# Designing a minibinder for a Bacillales PDZ domain-containing protein

The target is a PDZ domain-containing protein from Bacillales, possibly a single domain of it: NAVIAAYQKAGKQVKYSFNGIFASSVVSDMPAKGKIEVGDKIISADGKTYESAEKLIDYISSKKAGEKVTFHIERDTKEKTVVIVLKSFPDDPKRAGIGVALYTDRNVKV

The starting minibinder has 92 residues: SRERELRERLRELIALIREHLRELREFAKKKKELSPEEREELQRIFREALRNYREVKELAKEVPGFSSFLKRLREEFEEAGEEFARRLGNYI

Modelled complex:
């Protein structure tokens, strides 16, 4: 953030490089447990890549419990395919998901 | 030796990850809404922790005896990450 703030004060536009969307946590009582691990890169869901975690969240949120989503992930430099059936969140039964917290990795360009 | 150098690097990375996770847990103890500055700081801390964690996983492939340690570190990361995601709303 200090680099970003210095750029903005100098009147320069901050640029980012997109490195990917990653699993930052996996919830124990949800379907991704045992299939996705912390550090996995989420390459695609149902054949589509996403430019941000927000867009991937939007896609998954449009689905219902019981639907399947096919994920392509990268773990330890190897691509893997996992199929996960969505489940209602215990704390919000109207919302379905797989139980993975996301993080978008990006670098500030200079 | 190379193994000695790798173990030293692993210890350094692990210490950094644990300090970052401690910082995340300190934020989790606060019950008030996070300021924009606090949200940016949490994102920075977690990004660095995740990057270092991925490096630990890569280096540990070359060092015997790290599997049990990696499992514990992953569990610590998952606990801290869940609170981070809850605060920032980034779940699927």
């Amino acid at each position: 953030n200090a680099v970003i703030a210095a750029y903005q004060k100098a009147g320069k536009q901050v640029k980012y490089s997109f490195n990917g969307i990653f699993a930052s946590s996996v919830v124990s009582d949800m379907p991704a447990k045992g299939k996705i691990e912390v550090g996995d890169k989420i390459i695609s869901a149902d054949g589509k890549t996403y430019e941000s975690a927000e867009k991937l969240i939007d896609y998954i949120s449009s689905k219902k419990a019981g639907e399947k989503v096919t994920f392509h992930i990268e773990r330890d430099t190897k691509e893997k395919t996992v199929v996960i059936v969505l489940k209602s969140f215990p704390d919000d039964p109207k919302r379905a998901g797989i139980g993975v917290a996301l993080y978008t990795d990006r670098n500030v360009k200079v | 030796s190379r193994e000695r150098e790798l173990r030293e690097r692993l210890r350094e990375l692990i210490a950094l990850i644990r300090e970052h996770l401690r910082e995340l847990r300190e934020f989790a103890k606060k019950k008030k809404e996070l300021s924009p500055e606090e949200r940016e700081e949490l994102q920075r801390i977690f990004r660095e922790a995740l990057r270092n964690y991925r490096e630990v996983k890569e280096l540990a492939k070359e060092v015997p005896g790290f599997s049990s340690f990696l499992k514990r570190l992953r569990e610590e990361f998952e606990e801290a990450g869940e609170e981070f995601a809850r605060r920032l709303g980034n779940y699927i």

The site includes a strand surface with target Phe22, Ser24, Val38 and Tyr103, along with acidic residues such as Asp40, Asp76 and Asp105. Target Leu56, Ile57 and Ile60 lie in a helix near the strand running through Val100 and Leu102. All structures and binding effects described here come from computational prediction, and none has been measured.

The binder has three helices and a short C-terminal tail, and the model initially cannot place it reliably on the target. Each variant is built on the current lead and compared with it.

## The binder's helices and tail

R44W in helix 2 and E78M in helix 3 leave the ranking about the same. Both replace a charge with a hydrophobic side chain, but the binder still has no dependable placement, so there are no contacts to interpret.

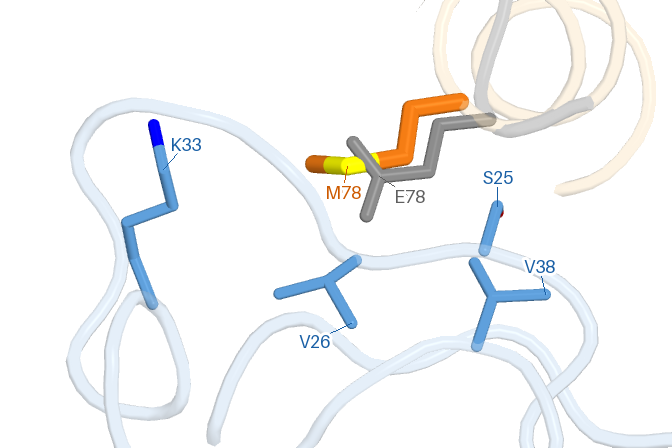
E78M, with the old side chain in gray, the new one in orange, and target Ser25, Val26, Lys33 and Val38 in blue. Throughout, dashed lines are the polar contacts of just the one model drawn; a bond that most other predictions lack is treated as absent in the text.

With E82Y in helix 3 and Y91I in the tail, the predicted effect is neutral. Binder Tyr82 rests against target Val27, while binder Ile91 meets target Phe89 and makes a backbone hydrogen bond to target Arg95. These contacts bring no clear advantage, and the starting design stays.

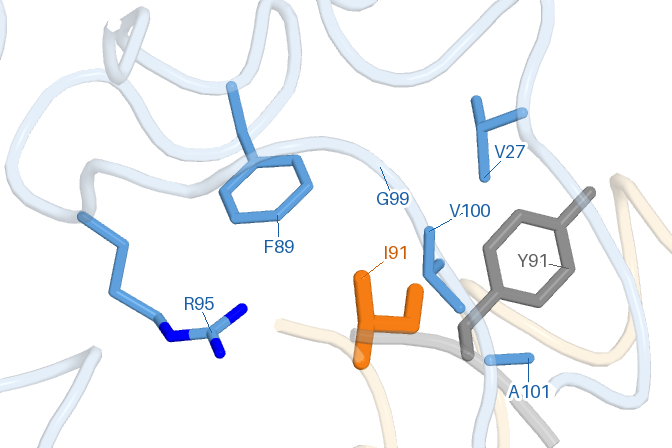
Y91I with target Val27, Phe89, Arg95 and Ala101.

E40H in helix 2 together with Y91F also ranks level with the start. Binder His40 touches target Asn1, and binder Phe91 lies against target Val27, Val100 and Ala101. A phenyl ring suits those nonpolar neighbors, but neither change is kept.

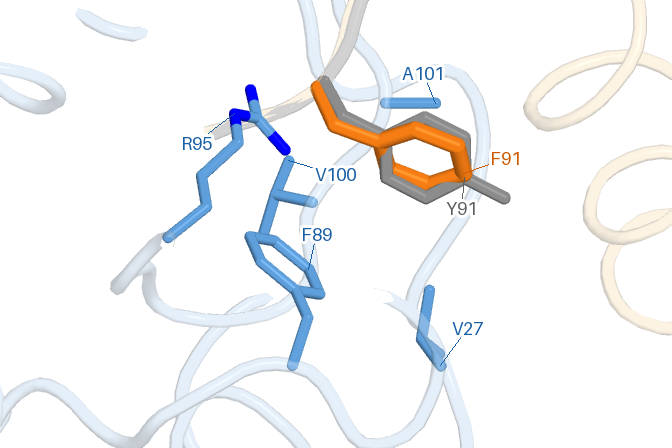
Y91F with target Val27, Phe89, Arg95, Val100 and Ala101.

## Helix 2 and the surface around target Asp40

The variant with Q43D and K57R, both in helix 2, ranks higher and becomes the current lead. Binder Arg57 forms salt bridges with target Asp40 and Asp76 and a hydrogen bond to the backbone of target Val38, despite the like charge of target Arg75 nearby. Binder Asp43 only grazes target Tyr103 and Arg106. Arginine's broad guanidinium group can engage several partners at once, which may help settle the binder, though this variant does not separate the two changes.

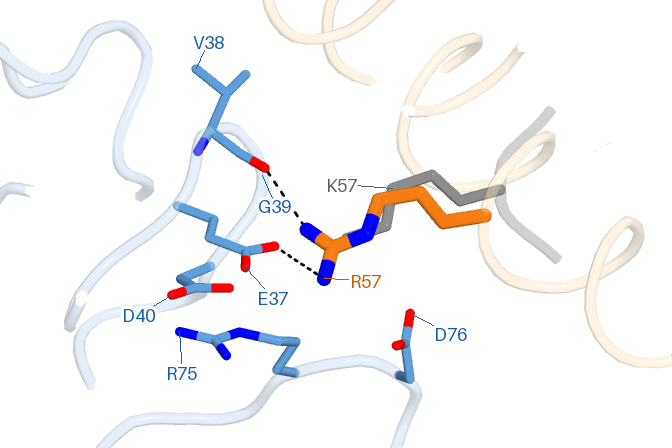
K57R with target Val38, Asp40, Arg75 and Asp76.

R57A combined with R74D in helix 3 is less likely to bind, by the model. Alanine cannot make the salt bridges of binder Arg57, and binder position 74, which contacts target Glu37 in the lead, now shares that residue's charge. The binder loses its reliable placement. Lost attraction, added repulsion or both could be responsible.

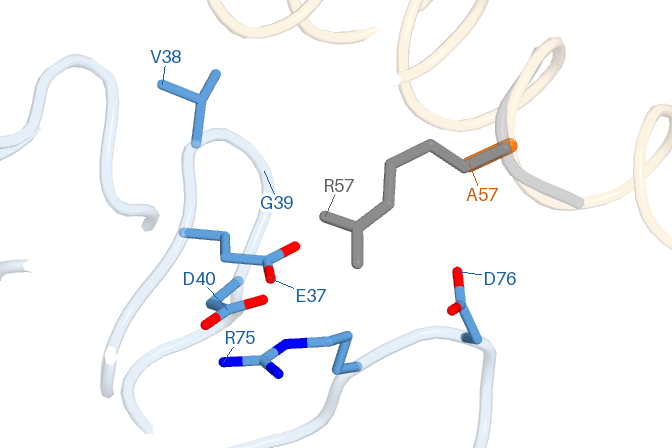
R57A, with the variant laid onto the earlier design's pose, beside target Glu37, Asp40, Arg75 and Asp76.

## The tail along target Val100 to Leu102

For E58A in helix 2 and N90L in the tail, the predicted effect is positive, and both carry forward. Binder position 58 hardly reaches the target before or after. Binder Leu90 keeps the asparagine's backbone hydrogen bond with target Leu102 and adds packing against target Ile57, a plausible hydrophobic gain. Elsewhere, binder Asp43 and Phe46 pick up contacts with target Tyr103 while helix 3 loses some of its own, so the benefit may not be purely local.

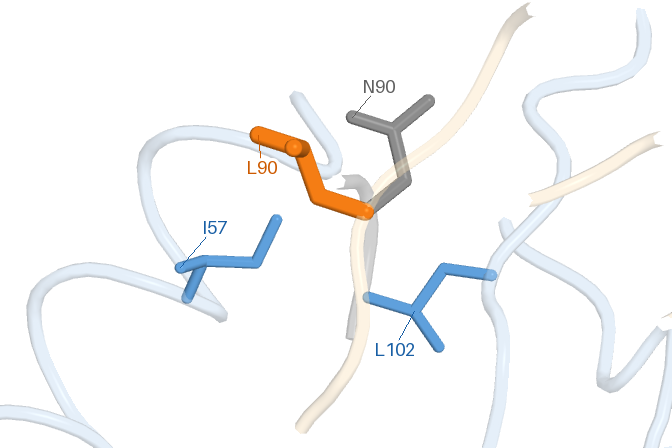
N90L with target Ile57 and Leu102.

Pairing E78A with Y91I ranks better and gives the next lead. Binder Ala78 gives up the glutamate's salt bridge to target Lys33 and its contact with target Val38, and sits against target Ser25. Binder Ile91 touches target Phe89 and Ala101, just as tyrosine does. The contacts do not clearly explain the gain, and Y91I also belongs to an earlier neutral pair, so neither change can be singled out.

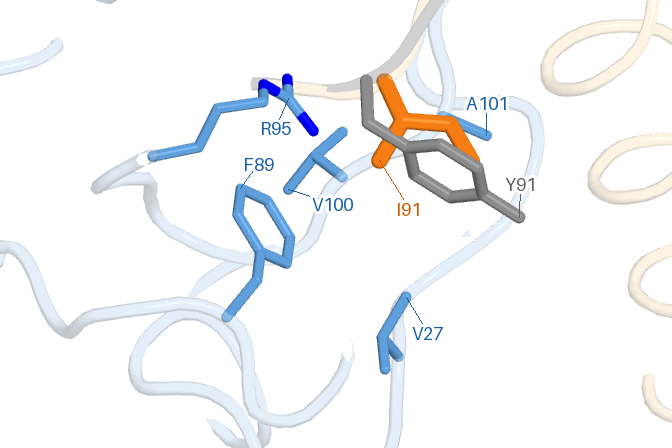
Y91I with target Val27, Phe89, Arg95, Val100 and Ala101.

## The face around target Phe22 and Tyr103

L50W in helix 2 and G81A in helix 3 make no appreciable difference to the ranking, so the lead stands. Binder Trp50 keeps leucine's contacts with target Phe22 and Tyr103 and extends to target Ser24 and Gly39. Binder Ala81 also meets that serine. However, binder Asp43 loses its hold on target Tyr103, which may cancel the added packing.

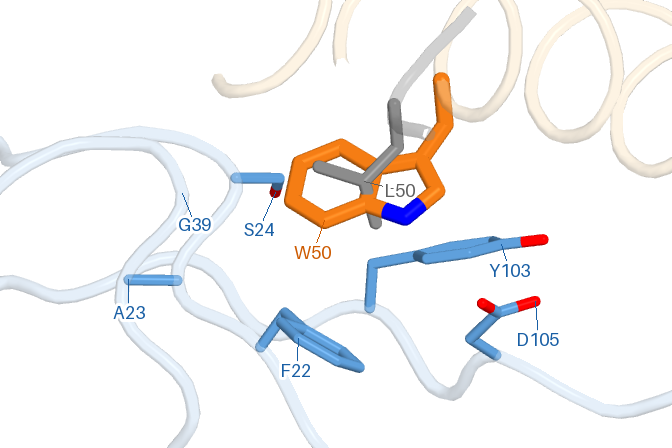
L50W with target Phe22, Ser24, Gly39 and Tyr103.

D43Y alone ranks lower. In the current lead, binder Asp43 hydrogen-bonds to target Tyr103 and forms a salt bridge with target Arg106. Tyrosine lies against both and preserves the backbone hydrogen bond, but loses those polar side-chain interactions. A small hydrogen-bond acceptor seems to suit this spot better than a bulky ring.

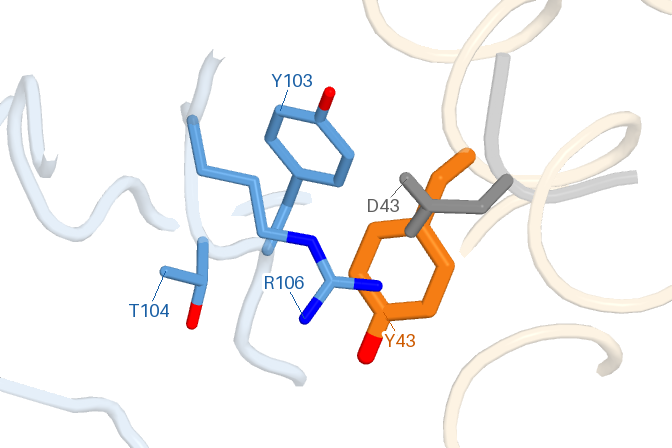
D43Y with target Tyr103, Thr104 and Arg106.

## The groove by target Ile57 and the strand beyond it

R54N in helix 2 with I92E at the C-terminus ranks far worse. In the lead, binder Ile92 nestles among target Leu56, Ile57, Ile60, Phe71, Ile98, Val100 and Leu102, much as PDZ domains commonly hold a partner's last residue. Glutamate keeps backbone hydrogen bonds but abandons most of that packing and pairs with target Arg95. Binder Asn54 also loses arginine's packing against target Phe22 and its hydrogen bond to the backbone of target Gly39, and the binder shifts. A charge is probably a poor match for so greasy a pocket, but both changes may contribute.

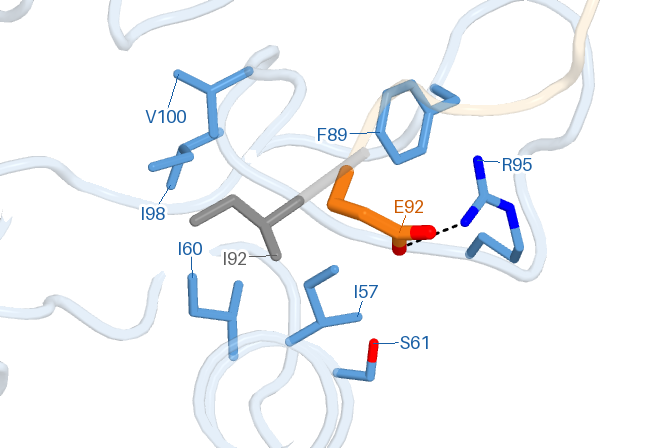
I92E with target Ile57, Ile60, Arg95, Ile98 and Val100.

The predicted effect of F84L in helix 3 plus L90V is strongly negative. Binder position 84 has no lasting target contact with either side chain. Binder Val90 retains target Ile57 and the backbone bond to target Leu102, but no longer reaches target Glu54. Salt bridges from binder Asp43 to target Arg106 and from binder Arg57 to target Asp40 also disappear. The local loss looks small for such a drop, so altered packing within the binder may play a part.

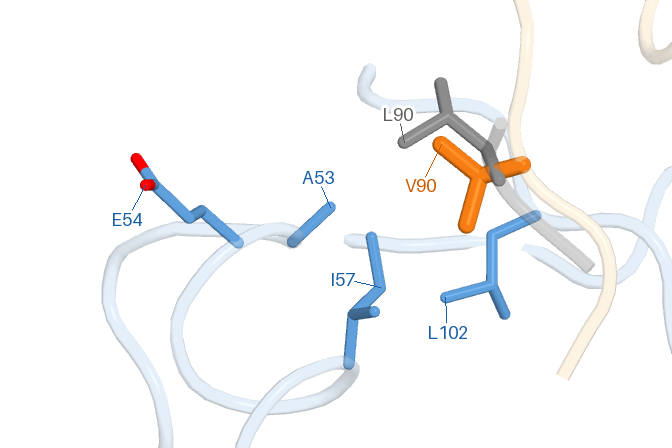
L90V with target Ala53, Glu54, Ile57 and Leu102.

E37D and R51F, both in helix 2, give a variant that ranks lower. Binder position 37 makes no consistent contact either way. Binder Arg51 has a salt bridge to target Asp105 and a hydrogen bond to target Asn107, which phenylalanine exchanges for packing against target Phe22 and Asp105. A nonpolar ring is probably a poorer partner for this polar patch.

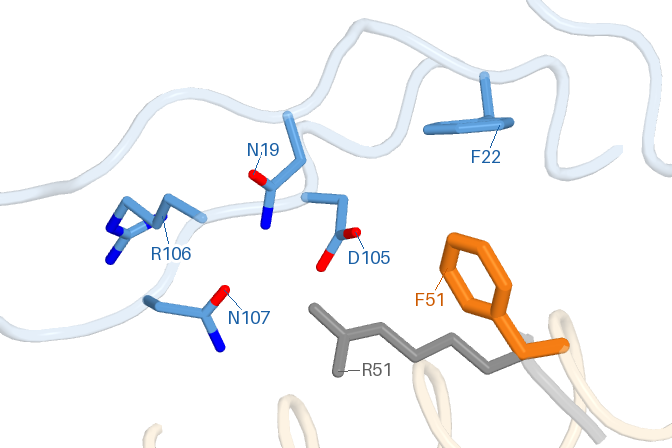
R51F with target Phe22, Asp105, Arg106 and Asn107.

By the model, I92M alone is more likely to bind, and it becomes the current lead. Binder Met92 keeps the pocket contacts apart from target Ile57, and adds a backbone hydrogen bond with target Ile98 to those with target Gly99 and Val100. Its flexible, unbranched side chain may let the tail seat better while keeping the pocket filled. Farther off, binder Arg47 and Glu82 gain hydrogen bonds to the target, while binder Asp43 loses its salt bridge.

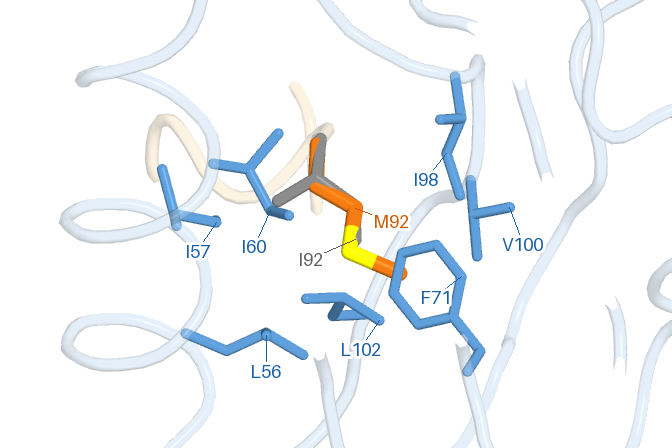
I92M with target Leu56, Ile60, Phe71, Ile98, Val100 and Leu102.

## The interface rim and the binder's outer surface

A15R in helix 1 together with E40R ranks worse. Binder position 15 stays clear of the target, while binder Arg40 gains a contact with target Ile4. The hydrogen bond from binder Glu82 to target Ser25 is lost, but the contacts offer no firm explanation.

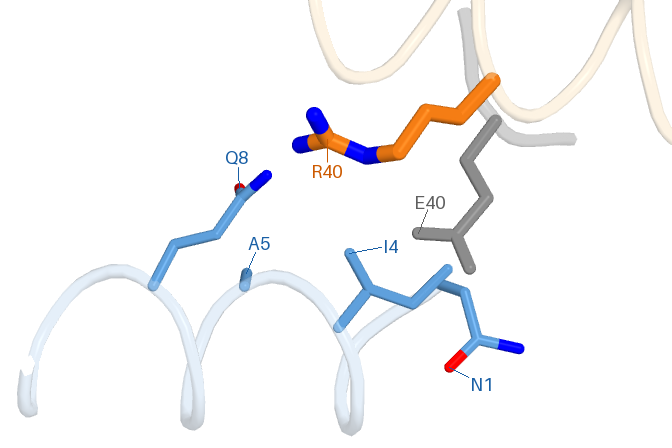
E40R with target Asn1, Ile4, Ala5 and Gln8.

With R51K and I91K, the design ranks much lower. Binder Lys51 keeps the positive charge, yet loses the salt bridge to target Asp105 and only brushes target Asn107. Binder Lys91 still meets target Phe89 but loses target Ala101, and helix 3 sheds contacts too. Arginine's reach may matter at the first position and a nonpolar side chain at the second, but their shares cannot be separated.

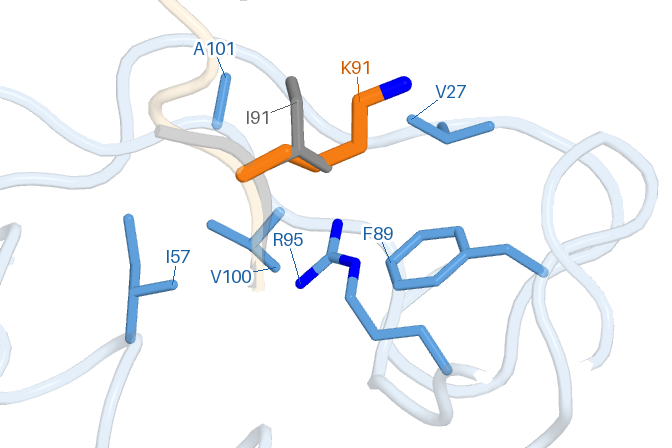
I91K with target Val27, Phe89, Arg95 and Ala101.

On its own, E40R has a negative predicted effect, so it lowers the ranking even without A15R. Neither side chain holds a persistent target contact here. Hydrogen bonds from binder Arg47 to target Arg106 and from binder Glu82 to target Ser25 vanish, suggesting that the charge reversal acts indirectly.

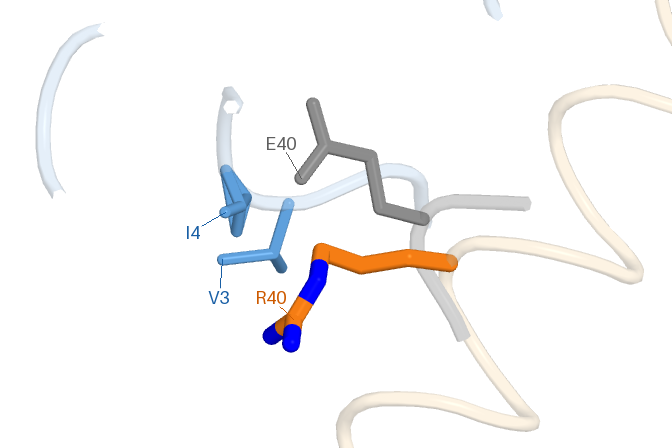
E40R with target Val3 and Ile4.

K61Y in helix 2 plus R86G in helix 3 is far less likely to bind, by the model. Binder Tyr61 replaces lysine's salt bridge to target Asp76 with a hydrogen bond and packing. Binder Gly86 loses the salt bridge to target Asp91, and binder Arg57 lets go of target Asp40. The lost charge pairs could explain the drop, and glycine may also loosen the helix leading into the tail.

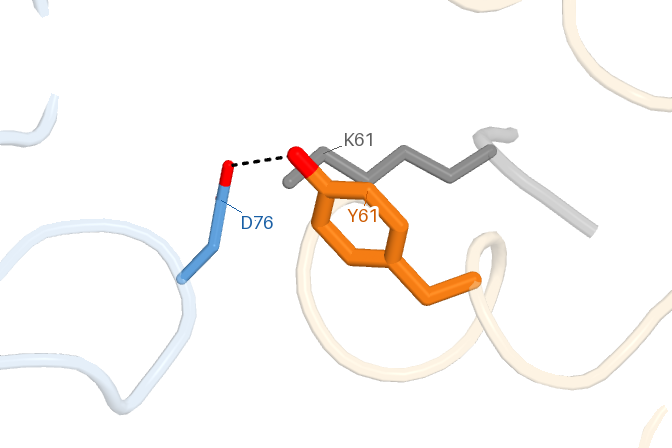
K61Y with target Asp76.

H20Q in helix 1 ranks about the same as the current lead and is not kept. Neither histidine nor glutamine maintains contact with the target, which fits a neutral result.

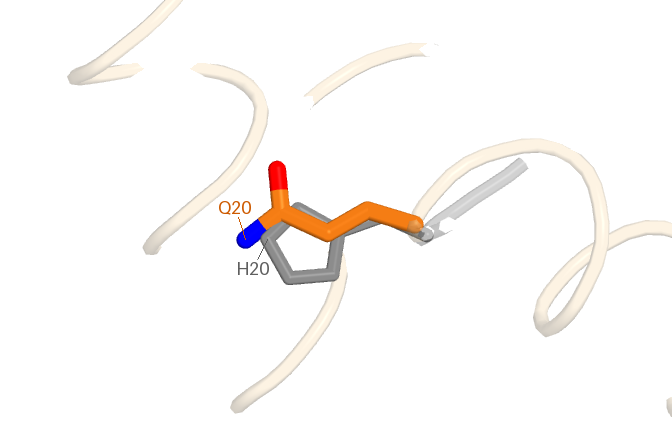
H20Q, with no target residue close enough to be drawn.

## The interface as a whole

The best design is the lead reached with I92M, which also carries Q43D, K57R, E58A, E78A, N90L and Y91I. It ranks far above the start, and its interface is predicted with confidence.

Its sequence is: SRERELRERLRELIALIREHLRELREFAKKKKELSPEEREELDRIFREALRNYREVRALAKEVPGFSSFLKRLREEFAEAGEEFARRLGLIM

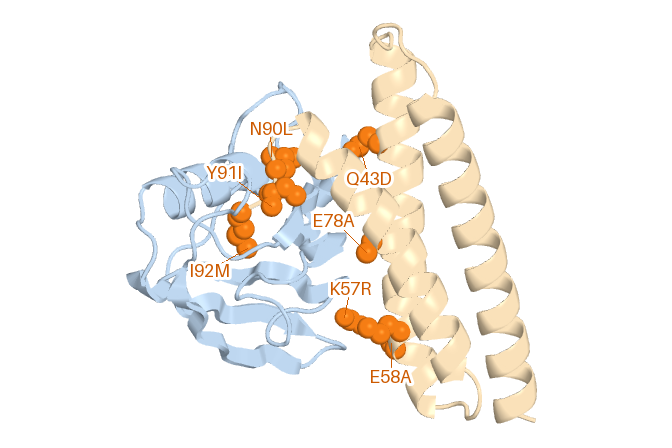
The final complex, with the target in pale blue, the binder in pale orange and side chains that differ from the start as orange spheres.

The predictions favor a hydrophobic tail whose backbone pairs with the target between Ile98 and Leu102. Binder Leu90 covers target Ile57, binder Ile91 meets target Phe89 and Ala101, and binder Met92 fills the pocket. Of these, only the preference for methionine over isoleucine at position 92 is shown by an isolated change.

Along helix 2, they favor a small polar Asp43 beside target Tyr103, with binder Phe46, Leu50 and Arg54 covering the surface around target Phe22 and Tyr103. They also favor basic side chains opposite the target's acids: binder Arg51 at target Asp105, binder Arg57 at target Glu37, Asp40 and Asp76, binder Lys61 at target Asp76 and, on helix 3, binder Arg86 at target Asp91.

The model disfavors tyrosine at binder position 43 and arginine at 40. On the less direct evidence of paired changes, it also argues against putting charged side chains in the tail, shrinking binder Phe84 and Leu90 together, or replacing the basic residues that face the target.